Target, a surface antigen domain-containing protein from Gallaecimonas (possibly one domain of it): MQPKTMTPQNQAICAQSLALTKALQRLASQGVQILAAETGNTRPVITVLRPGKKLACEAVSVSCRANGRLTNKKVARYGGCLVQWQEERA
Starting binder, a nanobody (VHH) of 118 residues: QVQLVQSGGGLVQAGGSLRLSCAASVRLSSFLFMGWYRQAPGKQRELVADISRNGGTGYADSGKGRFTISRDNAKNTVYLQMNRLKPEDTAVYYCHAVSLEDLSNAAWGQGTQVTVSS

Predicted starting complex, target first:
């Protein structure tokens, strides 16, 4: 027996899956090393090791506190998803 | 704890215009992205437009050229101007804001109905 309706959470995750799949395939074809991918409550978030040149130029910097340390994260729009990566810092 | 209060919307004839507003309980600089999704009956929720912290705008193809997203930082408010409305724009429109601190922790507005009659 199949459910007649889908929960709002399941609908949101399913709606993101197409955009996520396309974005992952495009990033991989460009040689970008993908570290993780997850759905969110608005759009998927993809974590990469190092972005391509164009993606890096359009990024927004975000300062984050992790275990009492400030780190720099970059985030960019990409194909209906968000792509994030860490800047290496001491 | 972040609250997004939507206003605007309603019934309009095809070809008409509406402006949606979304007022945040905190400064807009607290968000990485803020914007609008919509959901029509029987359809999946889809992104309509957003504006980044740096002011960069993005639009879905369905509204490109007809919709304009803007913000007023002094009023902590984002606007969606919708022109040349079509019956297929009929949907519940949801404001959302994505936190700088947690990309998965978006706040959502309560939703507002937009109905475009032919």
């Amino acid at each position: 027996m199949q459910p007649k309706t889908m929960t709002p959470q399941n609908q949101a995750i399913c709606a993101q899956s197409l955009a996520l799949t396309k974005a992952l395939q495009r990033l991989a074809s460009q040689g970008v090393q993908i570290l993780a991918a997850e759905t969110g409550n608005t759009r998927p978030v993809i974590t990469v090791l190092r972005p391509g040149k164009k993606l890096a130029c359009e990024a927004v910097s975000v300062s984050c506190r992790a275990n009492g340390r400030l780190t720099n994260k970059k985030v960019a729009r990409y194909g209906g998803c968000l792509v994030q990566w860490q800047e290496e810092r001491a | 704890q972040v609250q997004l209060v939507q206003s605007g919307g309603g019934l309009v004839q095809a070809g008409g215009s509406l402006r949606l507003s979304c007022a945040a309980s905190v400064r807009l600089s607290s968000f990485l992205f803020m914007g609008w999704y919509r959901q029509a009956p029987g359809k999946q929720r889809e992104l309509v437009a957003d504006i980044s912290r740096n002011g960069g705008t993005g639009y879905a193809d369905s509204g490109k050229g007809r919709f304009t997203i803007s913000r007023d930082n002094a009023k902590n408010t984002v606007y969606l101007q919708m022109n040349r409305l079509k019956p297929e724009d009929t949907a519940v429109y949801y404001c959302h804001a994505v936190s700088l601190e947690d990309l998965s922790n978006a706040a959502w507005g309560q939703g507002t109905q937009v109905t475009v009659s032919s």

The complexes described here, and the verdicts on how well each design bound, were computed by a structure prediction model; nothing was measured. Numbering is sequential along each chain.

The target site combined a greasy patch with a charged rim. Val45, Val60, Val62, Val75 and Leu82 of the target formed the patch, Arg43, Arg77 and Lys73 supplied positive charge, and Glu38 supplied negative charge. A loop through target Asn41 and Thr42 lined one edge. In the starting model, binder Leu32 and Phe33 (CDR1) and Leu100 and Leu103 (CDR3) covered the nonpolar surface. Binder Asp50 (CDR2) formed a salt bridge with target Arg43 and Arg77, and the backbone of binder Gly56 hydrogen-bonded to Arg77. Binder Ala106 (CDR3) and the framework residues Tyr37 and Trp108 met the Asn41-Thr42 loop. The starting binder served as the first working design, and a variant replaced it only when predicted to bind better.

The first design carried a single CDR3 mutation, L100P. Leu100 had rested against target Val62. Versus the working design, the L100P variant was probably the stronger binder, and it became the new working design. Pro100 kept the contact with Val62, and its backbone gained a hydrogen bond to target Lys73. That added polar contact, made without giving up the nonpolar one, may account for the gain.

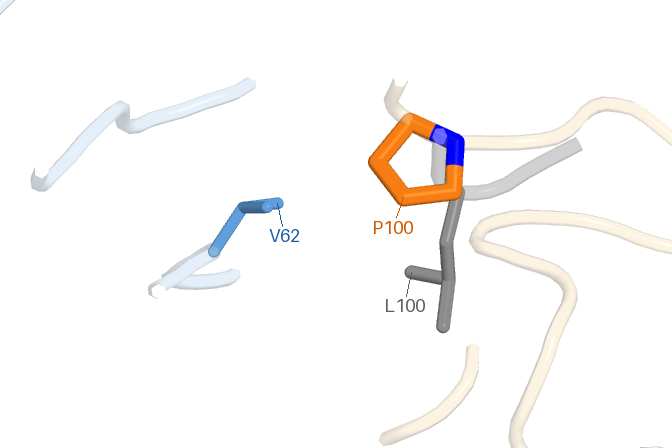
Close-up of L100P beside target Val62, with the old side chain in gray, the new one in orange and the target's residues in blue. Each close-up shows one of several predicted models, with close polar atoms joined by dashes; some don't hold up in repeat predictions, and the text doesn't count them.

The next design combined S52F + G58D + S104A. In the working design, Ser52 and Gly58 (both CDR2) made only marginal contact with the target, Ser52 near Val60 and Arg77 and Gly58 near Arg77. Ser104 (CDR3) lay against target Glu38 and shared a backbone-to-backbone hydrogen bond with Asn41. Under S52F + G58D + S104A, the predicted affinity of the binder moved downward, and the working design was kept. Phe52 now covered target Arg43 and Arg77, Asp58 formed a salt bridge with the same two arginines, and Ala104 retained both of its predecessor's contacts. However, binder Asp50 lost its salt bridge with Arg77, and the backbone bond from Gly56 to Arg77 disappeared. The new acid possibly competed with Asp50 for the same positive charge, although the three mutations could not be separated here.

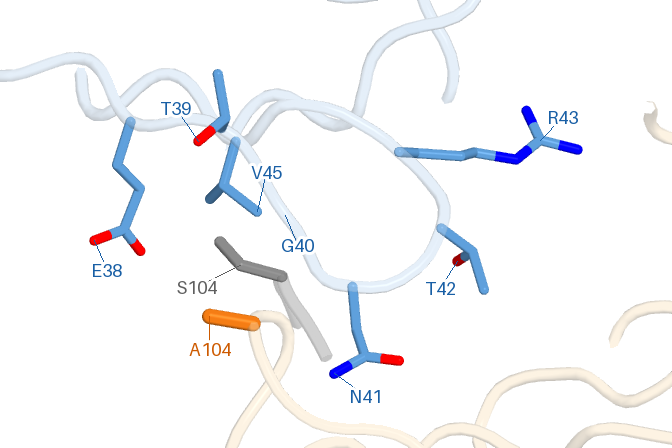
Close-up of S104A, with target Glu38, Asn41, Thr42 and neighboring residues.

F33Y + D50N + R53Q followed. Phe33 had packed against target Val75, Arg77 and Leu82; Asp50 held its salt bridge with Arg43 and Arg77; Arg53 (CDR2) came only marginally close to Ser61 and Val62. The target was predicted to associate with this variant far less readily than with the working design, which therefore stood. The model did not settle on a reliable placement, so no new contacts could be read. D50N removed the negative charge facing two target arginines, a plausible contributor, but the share of each mutation remained unknown.

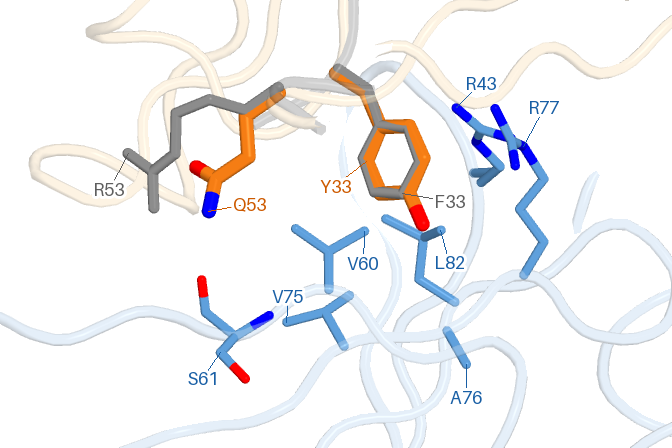
Close-up of F33Y and R53Q, laid onto the pose of the earlier design, with target Arg43, Val60, Val75, Arg77 and Leu82 among the residues drawn.

F33L + S52F + G58D changed one CDR1 and two CDR2 positions. Phe33 had covered target Val75, Arg77 and Leu82, while Ser52 and Gly58 had added little. Versus the working design, the F33L + S52F + G58D variant was probably an equally good binder, and it was not carried forward. Leu33 kept only Leu82, whereas Phe52 reached Val60, Ala76, Arg77 and Leu82, and Asp58 lay against Arg77. Binder Leu32 lost its contact with Val62. The larger surface offered by Phe52 may have offset what the smaller Leu33 gave up.

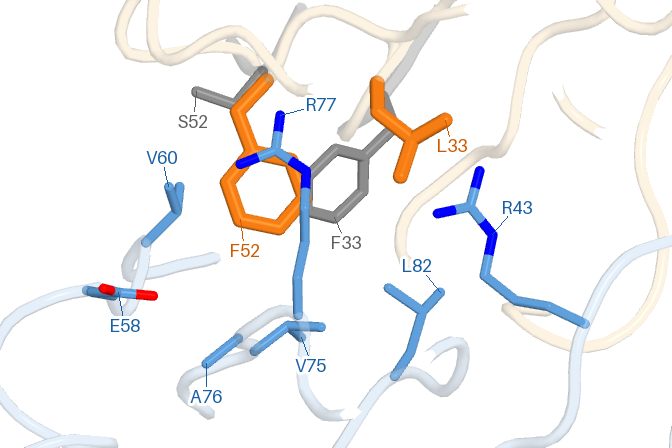
Close-up of F33L and S52F, with target Val60, Val75, Ala76, Arg77 and Leu82 among the residues drawn.

S52F + G58D was then modelled with Phe33 left in place. Ser52 and Gly58 again started from slight contacts, with Val60 and Arg77 and with Arg77 respectively. Under S52F + G58D, the computed affinity of this binder moved downward, so the working design did not change. Phe52 touched target Val60 and Arg77, and Asp58 touched Arg77. Lost were the backbone bond from binder Gly56 to Arg77, the contact of Ser104 with Glu38, and the side-chain hydrogen bond from Trp108 to the backbone of Asn41. Because this variant differed from the preceding one only at position 33, the pair suggested that Phe52 was better tolerated beside Leu33 than beside Phe33, possibly because two large aromatic side chains crowded each other.

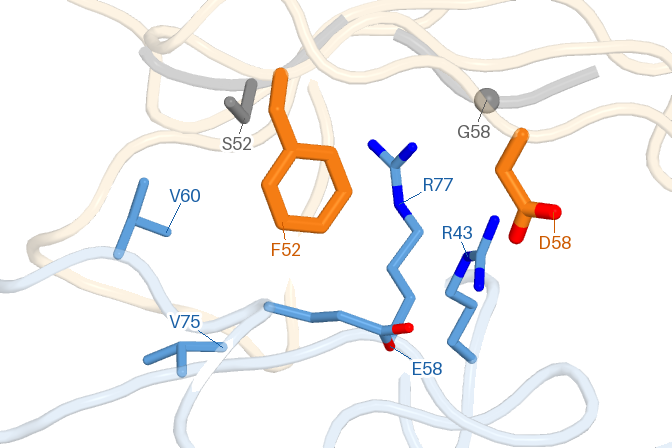
Close-up of S52F and G58D, with target Arg43, Glu58, Val60, Val75 and Arg77.

I51V + G58D came next, both in CDR2. Ile51 and Gly58 each had only a glancing contact with target Arg77. The target was predicted to associate with this variant as readily as with the working design, which was retained. Val51 behaved as Ile51 had, a small change between similar nonpolar side chains. Asp58 lay against Arg77, and binder Ser104 gained a side-chain hydrogen bond to Glu38. These modest additions brought no predicted benefit, and the contacts did not show why.

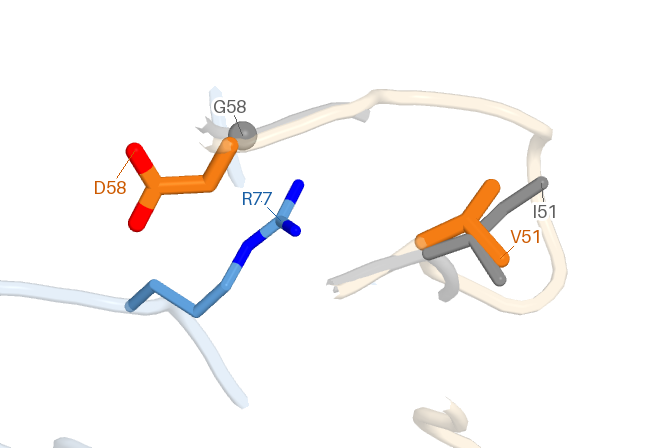
Close-up of I51V and G58D near target Arg77.

A106S altered one CDR3 residue. Ala106 had rested on target Thr42 while its backbone hydrogen-bonded to Asn41. Versus the working design, the A106S variant was probably the weaker binder, and it was set aside. Ser106 kept the backbone bond to Asn41 but no longer rested on Thr42. Elsewhere, binder Leu32 lost Val60, Tyr37 lost its hydrogen bond to Thr42, and Trp108 lost its bond to the backbone of Asn41. The more polar serine probably suited this snug position less well than alanine's small nonpolar side chain.

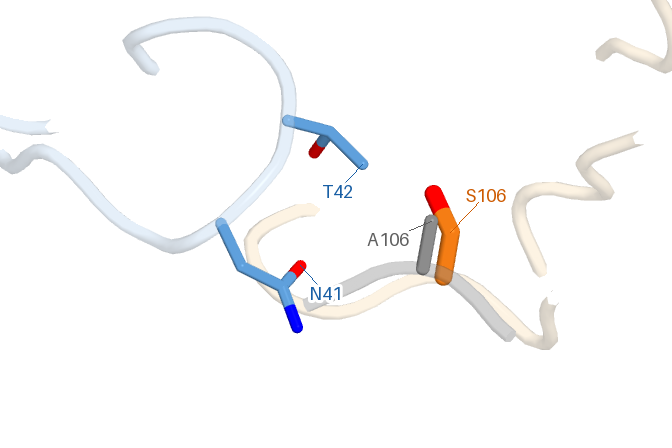
Close-up of A106S beside target Asn41 and Thr42.

F33Y + G56L + L103G touched three loops. Phe33 had covered Val75, Arg77 and Leu82 of the target, the backbone of Gly56 had bonded to Arg77, and Leu103 had packed against Val45, Val75 and Gln84. Under F33Y + G56L + L103G, the expected affinity moved downward, and the working design remained in place. Tyr33 kept Arg77 and Leu82 and gained a side-chain hydrogen bond to the backbone of Arg77, but lost Val75. Leu56 lay against Glu58 and preserved the backbone bond to Arg77. Gly103 retained only faint contacts. Removing the leucine side chain from a nonpolar pocket was a likely cost, though not one isolated from the other two changes.

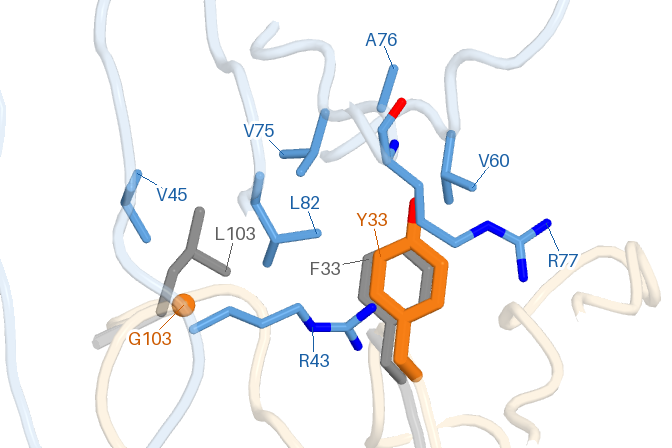
Close-up of F33Y and L103G, with target Val45, Val75, Arg77 and Leu82 among the residues drawn.

D50E + L103I kept the chemical character of both positions. Asp50 had bridged target Arg43 and Arg77, and Leu103 had covered Val45, Val75 and Gln84. The target was predicted to associate with this variant less readily than with the working design, which was kept. Glu50 preserved both salt bridges, and Ile103 even added Leu82 to its contacts. Yet binder Leu32 lost Val60, Tyr37 lost its bond to Thr42, and the backbone of Pro100 lost its bond to Lys73. The longer acid or the differently branched side chain may have disturbed the surrounding fit; the data did not say which.

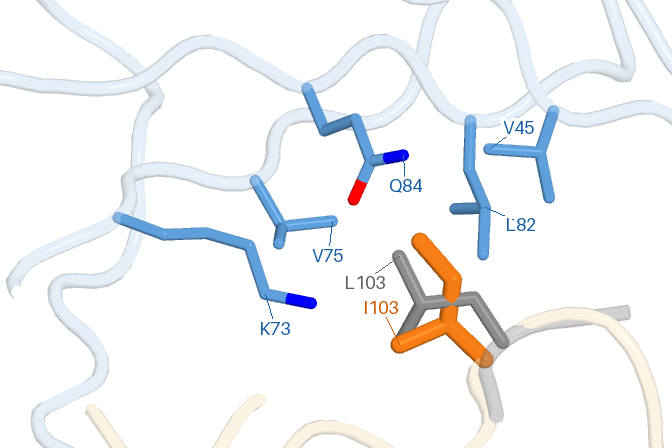
Close-up of L103I, with target Val45, Lys73, Val75, Leu82 and Gln84.

S52F was then examined alone. Ser52 had only grazed target Val60 and Arg77. Versus the working design, the S52F variant was probably the weaker binder, so Ser52 stayed. Phe52 lay firmly against Val60 and Arg77, but binder Phe33 shifted its contact from Arg77 to Arg43, and Ser104 lost Glu38. The gain at position 52 thus seemed to come at the expense of its neighbors while Phe33 was present.

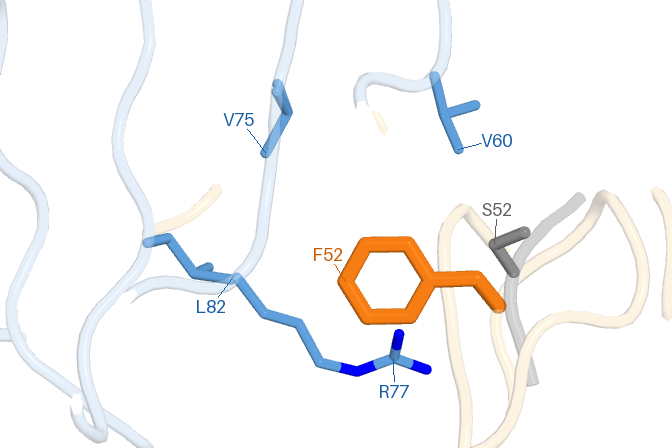
Close-up of S52F, with target Val60, Val75, Arg77 and Leu82.

G58D was also examined alone. Gly58 had made little contact with target Arg77. Under G58D, the predicted affinity of this binder did not move, and the mutation was not carried forward. Asp58 settled against Arg77, and binder Ser104 exchanged its packing on Glu38 for a side-chain hydrogen bond to it. With Asp50 already serving Arg77, a second acid was perhaps redundant.

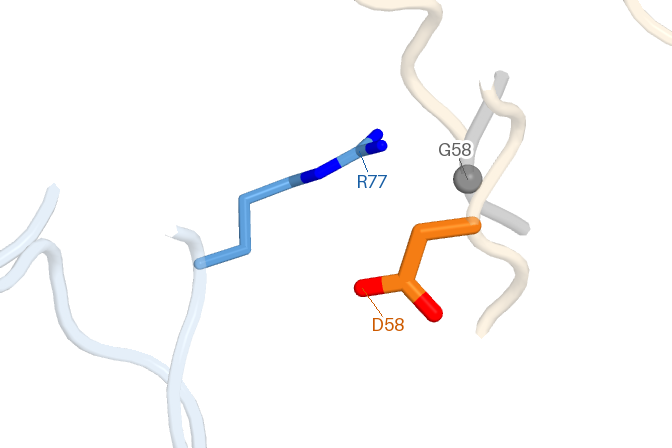
Close-up of G58D near target Arg77.

G56Q + T57I + S104W combined two CDR2 changes with one in CDR3. The backbone of Gly56 had bonded to target Arg77, Thr57 had come only marginally close to Arg77, and Ser104 had lain against Glu38 while sharing its backbone bond with Asn41. The target was predicted to associate with this variant less readily than with the working design, which was retained. Gln56 kept the backbone bond and touched Glu58, and Ile57 changed nothing visible. Trp104 covered Glu38 and Val45, bonded to Glu38 through its side chain, and kept the bond to Asn41. The contacts therefore did not explain the predicted loss.

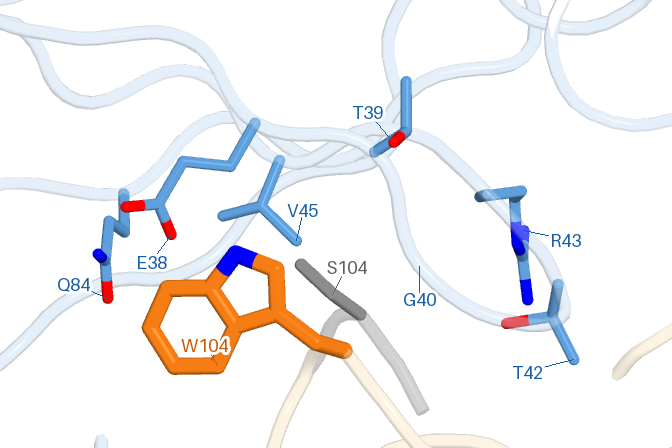
Close-up of S104W, with target Glu38, Thr42, Val45 and Gln84 among the residues drawn.

F33L + S52F + G56N joined changes in CDR1 and CDR2. Phe33 had covered target Val75, Arg77 and Leu82, Ser52 had made slight contact with Val60 and Arg77, and Gly56 had offered Arg77 a backbone bond. Versus the working design, the F33L + S52F + G56N variant was probably the stronger binder, and all three mutations were carried forward. Leu33 held Leu82, and Phe52 covered Val60, Ala76 and Arg77. Asn56 kept the backbone bond to Arg77 and added one from its side chain. Binder Leu47, a framework residue, also came to rest on Arg43, while Trp108 lost its bond to Asn41. The extra polar contact with Arg77 may have helped, but the credit belonged to the combination.

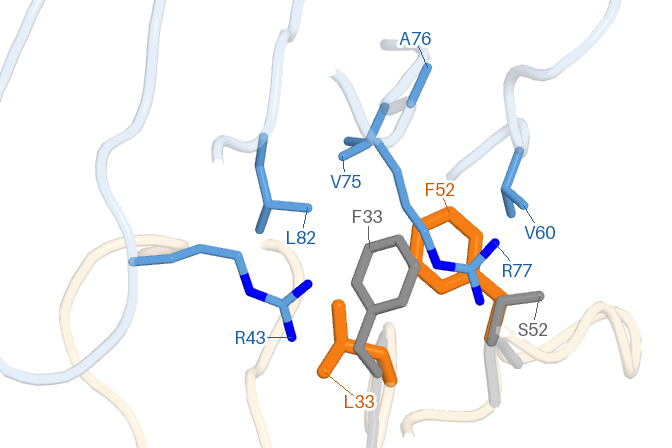
Close-up of F33L and S52F, with target Val60, Val75, Ala76, Arg77 and Leu82 among the residues drawn.

I51V + G58V + N105I was built on that updated design. Ile51 and Gly58 had lain loosely near target Arg77, and Asn105 (CDR3) near Asn41 and Thr42. Under I51V + G58V + N105I, the modelled affinity moved sharply downward, and the working design stood. Val58 touched Arg77, but Val51 had no lasting contact and Ile105 stayed only near Asn41. Asp50 lost its salt bridge with Arg77, the backbone of Asn56 lost its bond to the same residue, and Leu47 left Arg43. Binder Asp102 also ended close to Glu38, where like charges would repel. Which mutation set off these losses was unclear.

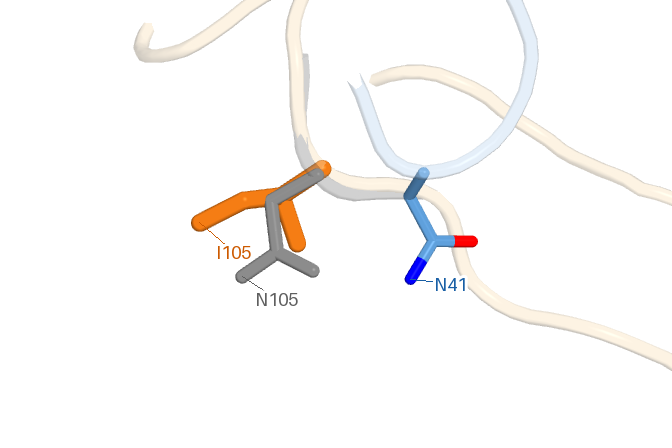
Close-up of N105I beside target Asn41.

F31L + R53K made two conservative changes. Phe31 (CDR1) had no lasting contact with the target, and Arg53 only skirted Val62. The target was predicted to associate with this variant more readily than with the working design, which it replaced. Leu31 still made no lasting contact, and Lys53, which kept the positive charge, still only skirted Val62. The contacts offered no explanation for the improvement.

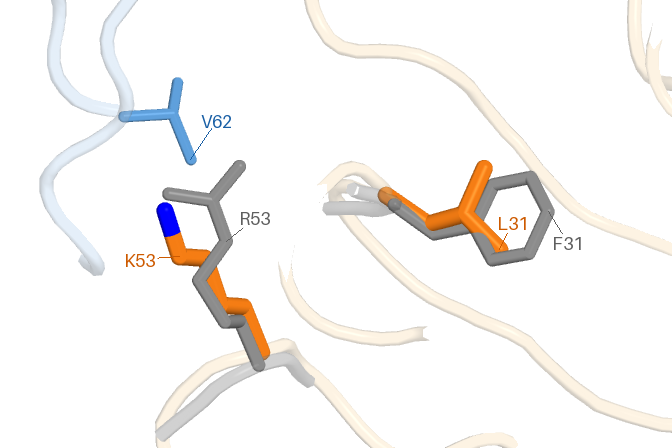
Close-up of F31L and R53K near target Val62.

D50I + P100T + E101Q altered three contacting residues. Asp50 had bridged target Arg43 and Arg77, Pro100 had rested on Val62 with its backbone bonded to Lys73, and Glu101 (CDR3) had packed against Cys64. Versus the working design, the D50I + P100T + E101Q variant was probably a much weaker binder, and it was not adopted. The model again gave no dependable placement, hence no new contacts. Isoleucine cannot replace the charge that Asp50 offered to two arginines, a likely part of the loss, but the other two changes may have contributed.

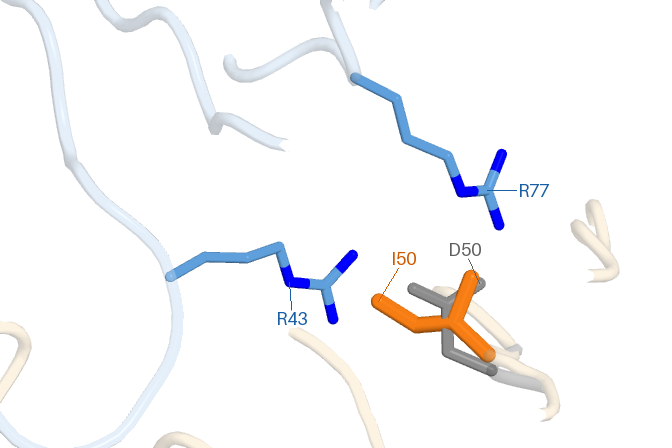
Close-up of D50I, laid onto the pose of the earlier design, with target Arg43 and Arg77.

K53I + G58D returned to CDR2. Lys53 had skirted target Val62, and Gly58 had made little of Arg77. Under K53I + G58D, the predicted affinity did not move, and the working design was left unchanged. Ile53 came loosely near both Val60 and Val62, Asp58 lay against Arg77, and binder Arg45 gained a side-chain hydrogen bond to the backbone of Asn41. Position 53 sat at the margin of the interface, which may be why exchanging a charged side chain for a nonpolar one mattered little.

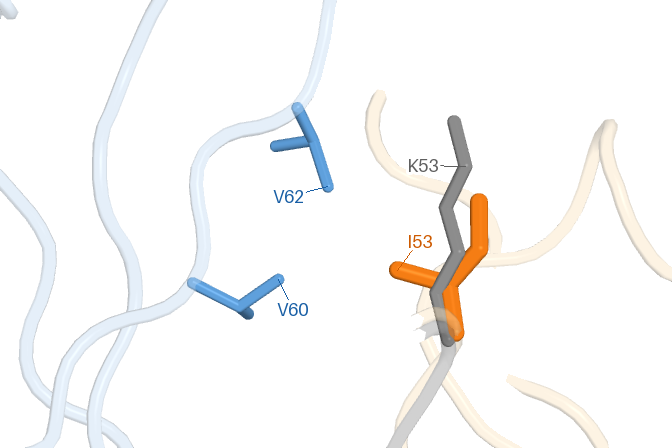
Close-up of K53I, with target Val60 and Val62.

The best design overall was therefore the one that gained F31L + R53K, which differed from the starting binder by F31L + F33L + S52F + R53K + G56N + L100P and was predicted to bind far better than it.

Final design: QVQLVQSGGGLVQAGGSLRLSCAASVRLSSLLLMGWYRQAPGKQRELVADIFKNGNTGYADSGKGRFTISRDNAKNTVYLQMNRLKPEDTAVYYCHAVSPEDLSNAAWGQGTQVTVSS

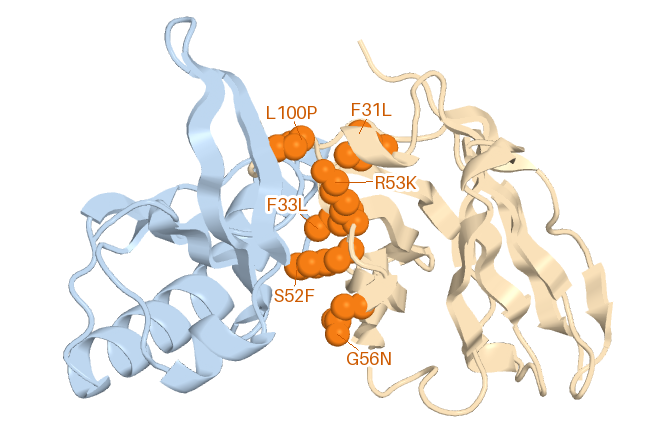
The whole final complex, with the target in pale blue, the binder in pale orange and the side chains that differ from the start as orange spheres.

Taken together, the predictions favored a binder that paired an acid with the target's arginines and covered its valine-rich patch with nonpolar side chains. Position 50 appeared to call for aspartate, facing Arg43 and Arg77: both variants that removed its charge fell far behind, and the one with glutamate was also weaker, though each carried other mutations. A further acid at position 58 was neutral by itself.

Positions 33 and 52 were best considered together. Phenylalanine at 52, over Val60 and Arg77, was predicted to cost affinity beside Phe33 but was accommodated beside Leu33. Tyrosine at 33 appeared only in weaker combinations. At position 56, asparagine could add a side-chain hydrogen bond to Arg77 while its backbone bond remained; leucine and glutamine there occurred only in weaker variants, again with other changes.

In CDR3, the predictions favored proline at 100, against Val62 and near Lys73, and a small nonpolar alanine at 106, against Thr42. Leucine at 103 filled the space among Val45, Val75, Leu82 and Gln84, and neither glycine nor isoleucine appeared in a variant that improved on it. Serine at 104 met Glu38 and Asn41, and its replacements were likewise seen only in weaker combinations. What the predictions advised against was stripping the charge from position 50, crowding positions 33 and 52 with two aromatic rings, and judging a mutation by its own new contacts alone, since several variants gained contact at the mutated residue while losing it nearby.